The target is a polymerase nucleotidyl transferase domain-containing protein from Oceanospirillaceae. The site is a helical face bordered by an acidic loop and strand, and the binder is a nanobody, numbered sequentially along its chain. Every structure here is a model, and every binding outcome is a prediction drawn from those models, not a measurement.

Target sequence: MTEDRLMLTLIEHNRSRIIDACQQFQVQRLSLFGSAATDQFNEQASDIDLLVEFNAQLKPTEYSACYFGLLSHLEVLLDRDIDLLTRSSLKNPYLKASIESTQQVLFDAA

Starting nanobody: QVQLQESGGGLVQPGGSLRLSCAASGTDVSRYAMGWYRQAPGKERELVASITRRGTTIYAESVEGRFTISRDNVKNTLYLQMNSLKPEDTAMYYCRDFPTMSWGQGTQVTVSS

Predicted structure:
């Protein structure tokens, strides 16, 4: 099973719990983007690359709890390291284009 | 059940140092993200330092370069080394377990001459 298909199977098996975590931590939108399709195979578990957008009404004092809470819940759930990027951190146009071409939306609050 | 107990607070003069400890049970301090928060009188709790599963550390701008978060897997304890303390650092300090969103009871740090 390729790394990409193993990652997608892991995500789908846990889809409902991922959605629950998003609701718990005030996520507006969560997307998977593909490091699994890279040429960098390794013998250990690959990171899961996620792009998150939080509720626009989120108070600054709640941000750390939502970010680290989501990160930690998903690390527990998926038993893997998570690269959790925020939309506001996307400054590099090549990375942004790569994400836009590969992303799969996992959760969208509407 | 996650239980977190902070200790190591006290009265210290400006420029001094303290090391806070957070003894944990029911969670593994090395496996998931944990953090230190503080609450000054009349203010909301704020994140001071966090450490991720991978060991990446993140600090509030106001404490960067002065505070160091670390953990000891053998003692299952989270630490905050606080150097060059200022009166503005006076607060109740809390540790937090992010997977369960649990808090400790807090330990008071007072920086005063």
């Amino acid at each position: 099973m390729t790394e990409d298909r193993l990652m997608l199977t892991l995500i789908e098996h846990n889809r409902s719990r991922i959605i629950d975590a998003c609701q718990q931590f005030q996520v507006q939108r969560l997307s998977l983007f593909g490091s699994a399709a890279t040429d960098q195979f390794n013998e250990q578990a690959s990171d899961i690359d996620l792009l998150v957008e939080f509720n626009a009404q989120l108070k600054p004092t709640e941000y750390s709890a939502c970010y680290f809470g989501l990160l930690s819940h998903l690390e527990v759930l998926l038993d893997r390291d998570i690269d959790l990027l925020t939309r506001s951190s996307l400054k590099n146009p090549y990375l942004k284009a790569s994400i836009e071409s590969t992303q799969q939306v996992l959760f969208d609050a509407a | 059940q996650v239980q977190l107990q902070e200790s190591g607070g006290g009265l210290v003069q400006p420029g001094g140092s303290l090391r806070l400890s957070c003894a944990a049970s029911g969670t593994d301090v090395s496996r998931y993200a944990m953090g230190w928060y503080r609450q000054a009188p009349g203010k909301e709790r704020e994140l001071v330092a966090s450490i991720t599963r991978r060991g990446t550390t993140i600090y509030a701008e106001s404490v960067e370069g002065r505070f160091t978060i670390s953990r000891d897997n053998v003692k299952n304890t989270l630490y905050l080394q606080m150097n060059s303390l200022k009166p503005e650092d006076t607060a109740m300090y809390y540790c937090r377990d992010f997977p369960t969103m649990s808090w400790g009871q807090g330990t008071q740090v007072t920086v005063s001459s």

The target's helical face includes Phe68, Ser72, His73 and Val76, while Asp47, Glu75, Asp79, Asp81 and Asp83 supply negative charge. Each candidate carries substitutions in the nanobody and is compared with the reference, the best design so far.

## Glutamate at 54

What does R54E do in CDR2? The predicted effect is strongly negative. Arg54 forms salt bridges with the target's Asp47, Asp81 and Asp83. Glutamate leaves no reliable pose, probably because it brings negative charge to an already acidic patch.

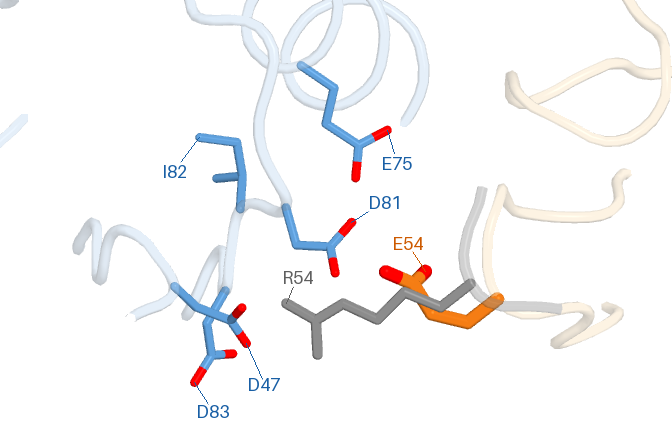
R54E near target Asp47, Asp81 and Asp83, with the old side chain gray, the new one orange and target residues blue. In every panel, a dashed line is a polar contact in that particular model; the text follows the consensus of the predictions, so the two can differ.

## Valine at 50

How does S50V, also in CDR2, fare? Its predicted effect is strongly positive, and it becomes the reference. Both side chains rest against target Phe68, but valine's nonpolar branches likely suit the aromatic ring better than serine's hydroxyl. The binder's Tyr32 also gains contact with target Glu75.

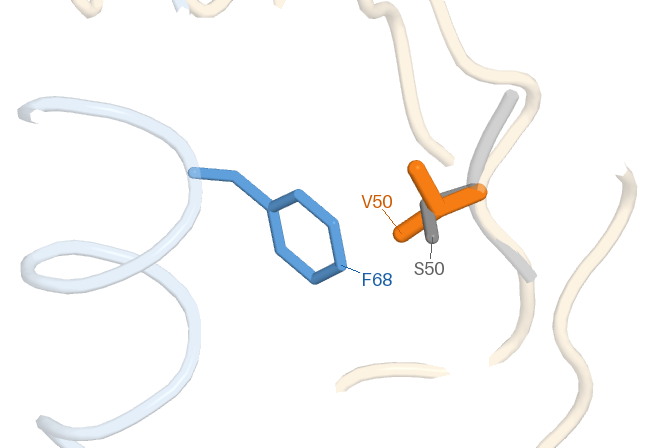
S50V beside target Phe68.

## Arginine at 98

What happens with F98R in CDR3? The predicted effect is sharply negative. Phe98 lies against target Phe68, and with arginine the complex cannot be modeled confidently. A flexible, charged side chain is probably a poor partner for this hydrophobic spot.

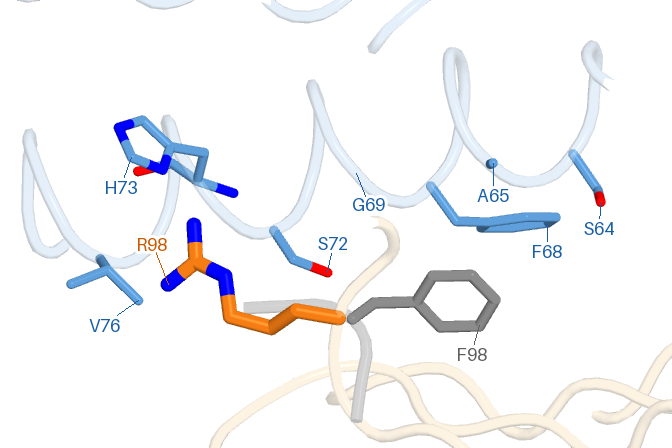
F98R laid onto the earlier pose, near target Ala65, Phe68 and Gly69.

## Asparagine at 32

What about Y32N in CDR1? The predicted effect is positive, making this the new reference. Tyrosine leans on target Glu75 and Val76, whereas asparagine only grazes Ser72 and Val76.

The binder's Ala33 and Pro99 gain backbone hydrogen bonds to target Ser72 and His73, respectively, and its Phe98 reaches Gly69. Framework residues Tyr37 and Glu44 lose their contacts with target Ser64 and Thr61. Removing the bulky ring may let the loops settle closer to the helix.

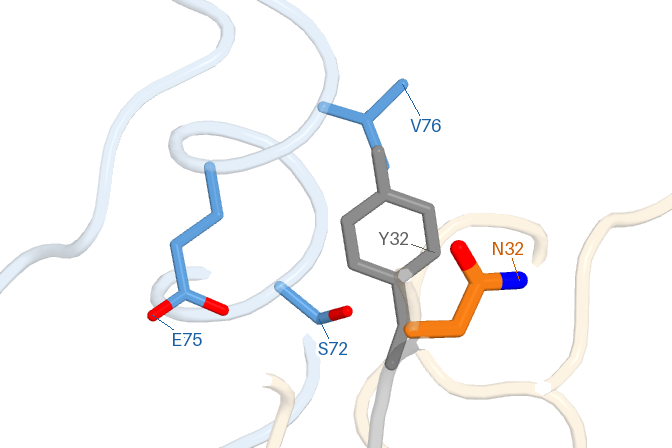
Y32N near target Ser72, Glu75 and Val76.

## Tyrosine at 99

Does P99Y change things in CDR3? The predicted effect is neutral, so the reference stays. Tyrosine keeps proline's packing against target Ser72 and Val76 and its backbone hydrogen bond to His73. It adds packing on His73, and binder Tyr37 bonds to target Ser64 again, but these extra contacts bring no clear gain.

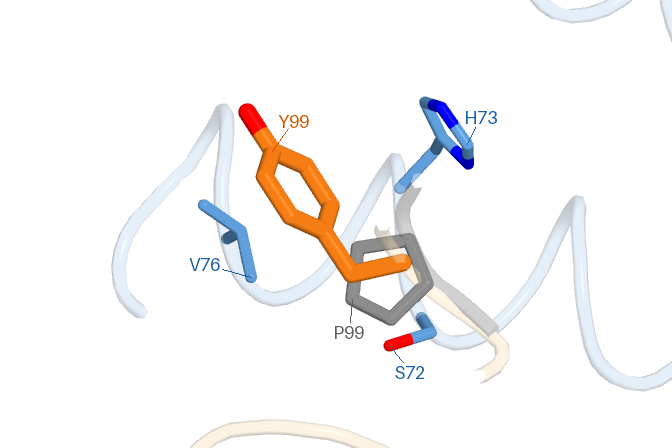
P99Y beside target Ser72, His73 and Val76.

## Valine at 33

How does A33V fare in CDR1? Here the predicted effect is negative. Valine presses against target Phe68, Leu71 and Ser72, but alanine's backbone hydrogen bond to Ser72 disappears. In this setting, the added packing may not repay the lost bond.

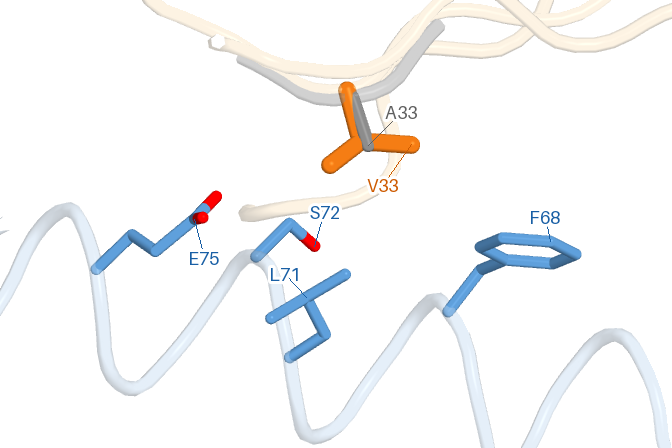
A33V near target Phe68, Leu71 and Ser72.

## Lysine at 54

What does R54K do? Its predicted effect is negligible, and arginine stays. Lysine keeps the salt bridges to target Asp47 and Asp83 and still lies against Asp81, though without bridging to it. Either long, positive side chain seems to serve.

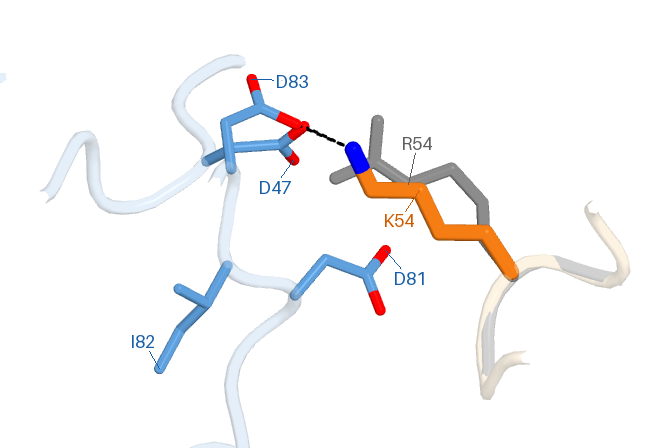
R54K near target Asp47, Asp81 and Asp83.

## Glutamine at 33

And A33Q? A large negative effect is predicted. Where alanine's backbone bonds to target Ser72, glutamine yields no dependable pose. Its long, polar side chain may not fit so close to the helix.

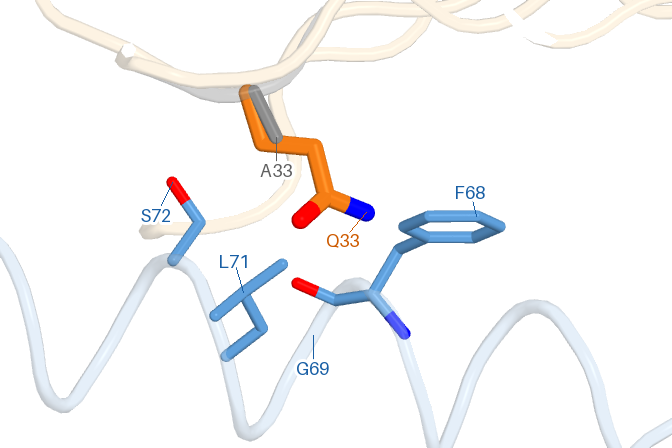
A33Q laid onto the earlier pose, near target Phe68, Leu71 and Ser72.

## Tryptophan at 98

What comes of F98W? The predicted effect is strongly negative. Phe98 sits against target Phe68 and Gly69, and no convincing complex emerges with tryptophan. Being aromatic is apparently not enough, and the larger ring system may be too much for the space.

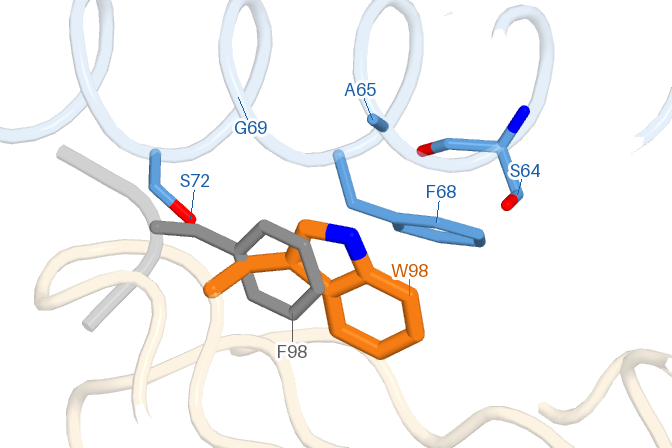
F98W near target Ala65, Phe68 and Gly69.

## Histidine at 54

How does R54H compare? It has a strongly negative predicted effect. Histidine touches and hydrogen-bonds to target Asp81, but arginine's salt bridges are gone, and a new bond from binder Arg53 to the target's Glu75 backbone does not compensate. Shorter and mostly uncharged, histidine likely cannot stand in for arginine as lysine can.

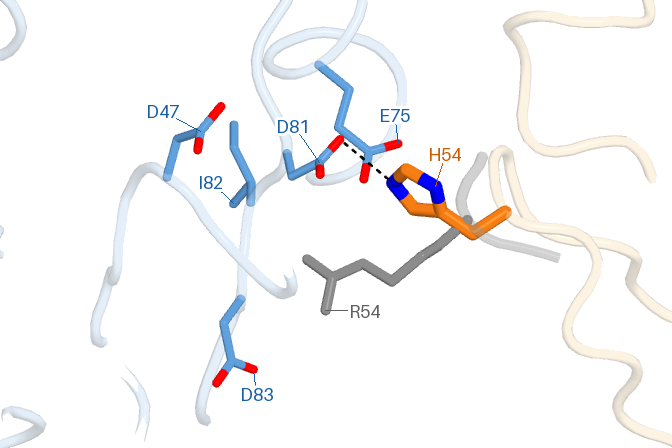
R54H near target Asp47, Asp81 and Asp83.

## Isoleucine at 98, glycine at 99

What does F98I/P99G do to CDR3? Together, their predicted effect is heavily negative. Phe98 and Pro99 normally cover the target helix from Phe68 to Val76, and this candidate has no trustworthy pose. Losing the flat ring and loosening the backbone could both matter, but their shares cannot be separated.

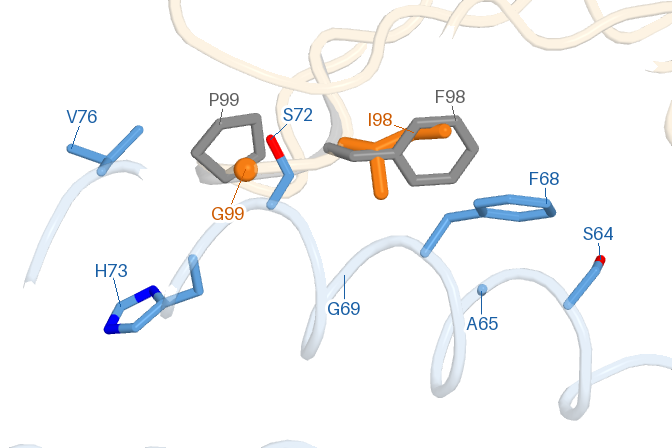
F98I/P99G laid onto the earlier pose, near target Phe68, Ser72 and Val76.

## Valine at 53

What follows from R53V in CDR2? The predicted effect is strongly negative. Arg53 lies along target Glu75 and forms salt bridges with Asp79 and Asp81, while valine contacts Ser72 and Val76 in a shifted pose. Binder Arg54 takes up a bridge to Asp79, but Arg31 loses its own, and CDR3 gives up some packing. Arg53 therefore seems to help hold the nanobody in position.

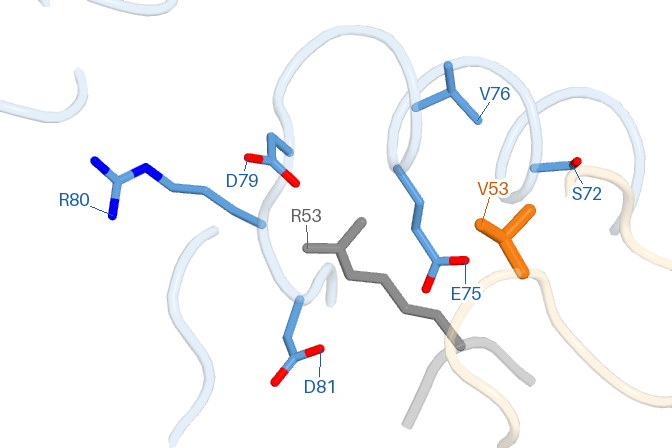
R53V near target Glu75, Val76, Asp79 and Asp81.

## Prolines at 54 and 58

How does R54P/I58P fare in CDR2? The pair's predicted effect is very negative. Pro54 gives up arginine's salt bridges and only skims target Glu75 and Asp81, while Pro58 retains little of isoleucine's contact with Phe68. Prolines may also distort the backbone, and neither substitution can be blamed alone.

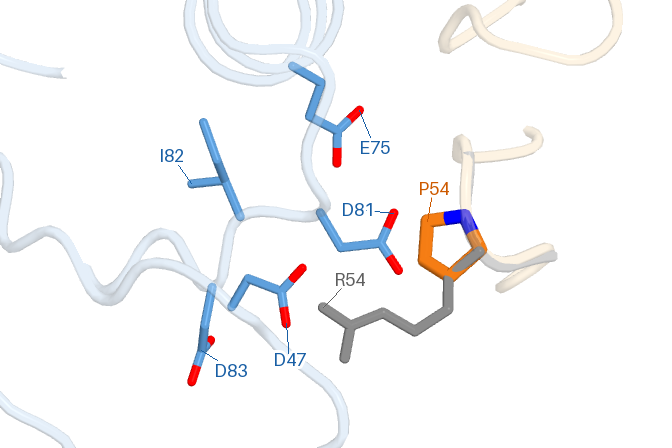
R54P near target Glu75, Asp81 and Asp83.

## Valine at 33, tyrosine at 99

What happens with A33V/P99Y? The predicted effect is positive, and both substitutions enter the reference. Val33 packs against target Phe68, Leu71 and Ser72, this time keeping the backbone hydrogen bond to Ser72. Tyr99 covers Ser72, His73 and Val76 and keeps its backbone bond to His73. Binder Arg53 also gains a hydrogen bond to the target's Arg80 backbone, and Phe98 reaches Ala65.

Separately, A33V is unfavorable and P99Y neutral, so the gain belongs to the combination. Tyrosine may seat the loops so that valine fits without sacrificing its bond.

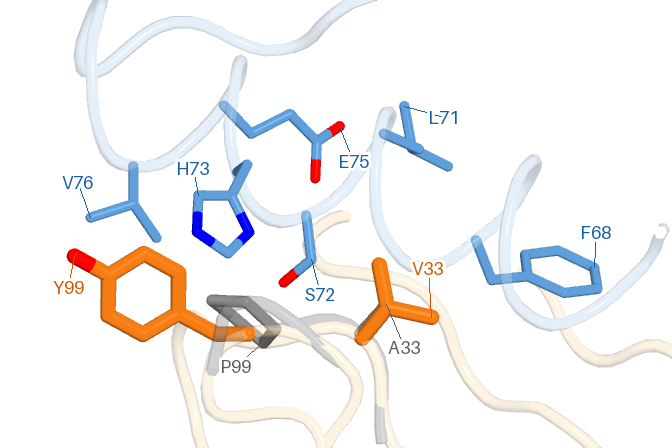
A33V/P99Y near target Phe68, Leu71, Ser72, His73 and Val76.

## Lysine at 54, glutamate at 58

What about R54K/I58E? The predicted effect is neutral, and the pair is not kept. In the current reference, Arg54 only rests against target Asp81. Lysine adds salt bridges to Asp47 and Asp83, while Glu58 loses most of isoleucine's contact with Phe68. A gain and a loss may cancel, or both may be minor.

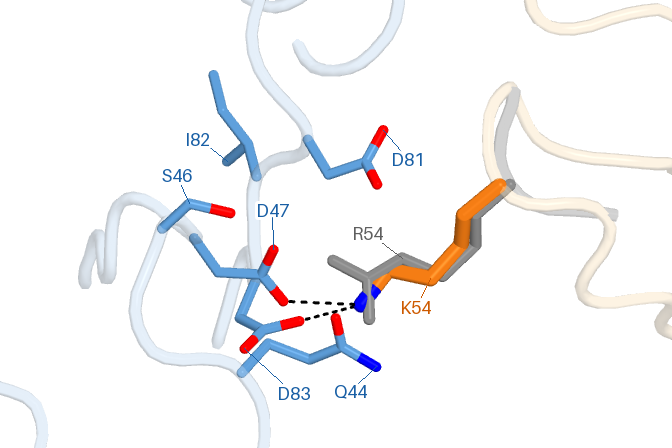
R54K near target Asp47, Asp81 and Asp83.

## Aspartate at 53

What does R53D do? A negative effect is predicted. Aspartate still touches target Glu75 but loses arginine's salt bridges to Asp79 and Asp81 and its bond to the Arg80 backbone. It also sits close to the like charges of Glu75 and Asp81, so repulsion probably adds to the cost.

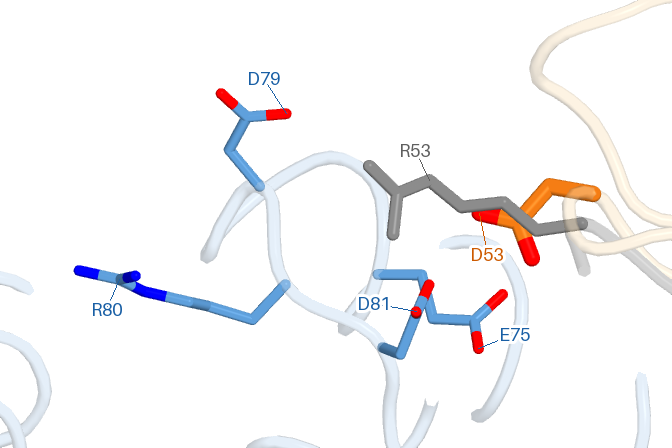
R53D near target Glu75, Asp79, Arg80 and Asp81.

## Lysine at 54, serine at 100

How does R54K/T100S fare? Its predicted effect is neutral, leaving the reference unchanged. Lysine keeps the contact with target Asp81 and adds a salt bridge to Asp47. Neither threonine nor serine at CDR3 position 100 touches the target consistently. Again, lysine and arginine look interchangeable at 54.

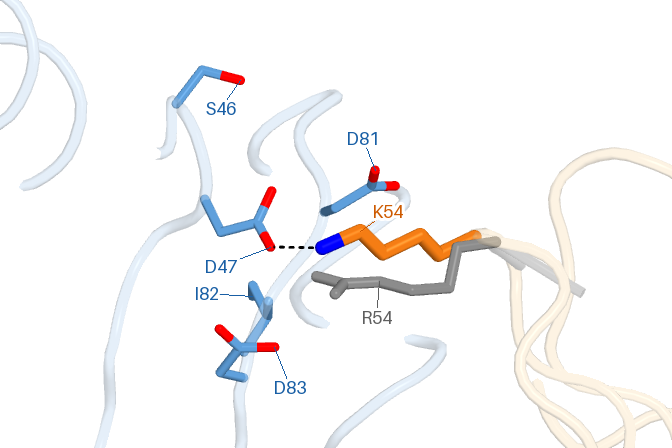
R54K near target Asp47 and Asp81.

## What this target wants

The best design carries Y32N/A33V/S50V/P99Y. It is predicted to be far better than the start, with a confidently modeled interface.

Final nanobody: QVQLQESGGGLVQPGGSLRLSCAASGTDVSRNVMGWYRQAPGKERELVAVITRRGTTIYAESVEGRFTISRDNVKNTLYLQMNSLKPEDTAMYYCRDFYTMSWGQGTQVTVSS

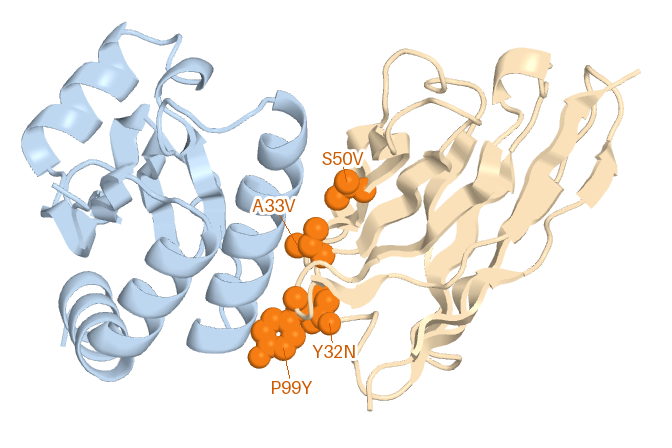
The final complex, with the target pale blue, the binder pale orange and side chains that differ from the start as orange spheres.

The predictions favor nonpolar side chains around the target's Phe68, supplied by the binder's Val33, Leu47, Val50, Ile58 and Phe98, with Met101 nearby on target Phe25 and Ala65. Valine is much preferred to serine at 50, and every candidate that replaces Phe98 loses a reliable pose.

Along the helix, they favor preserving the backbone hydrogen bonds from binder positions 33 and 99 to target Ser72 and His73. Asparagine does better than tyrosine at 32, and valine at 33 helps only alongside Tyr99.

At the acidic edge, they favor long, positive side chains: arginine at 53 and either arginine or lysine at 54, with Arg31 also bridging to target Asp79. The choices they disfavor are acidic or short side chains at 53 and 54, glutamine at 33, and arginine or tryptophan at 98.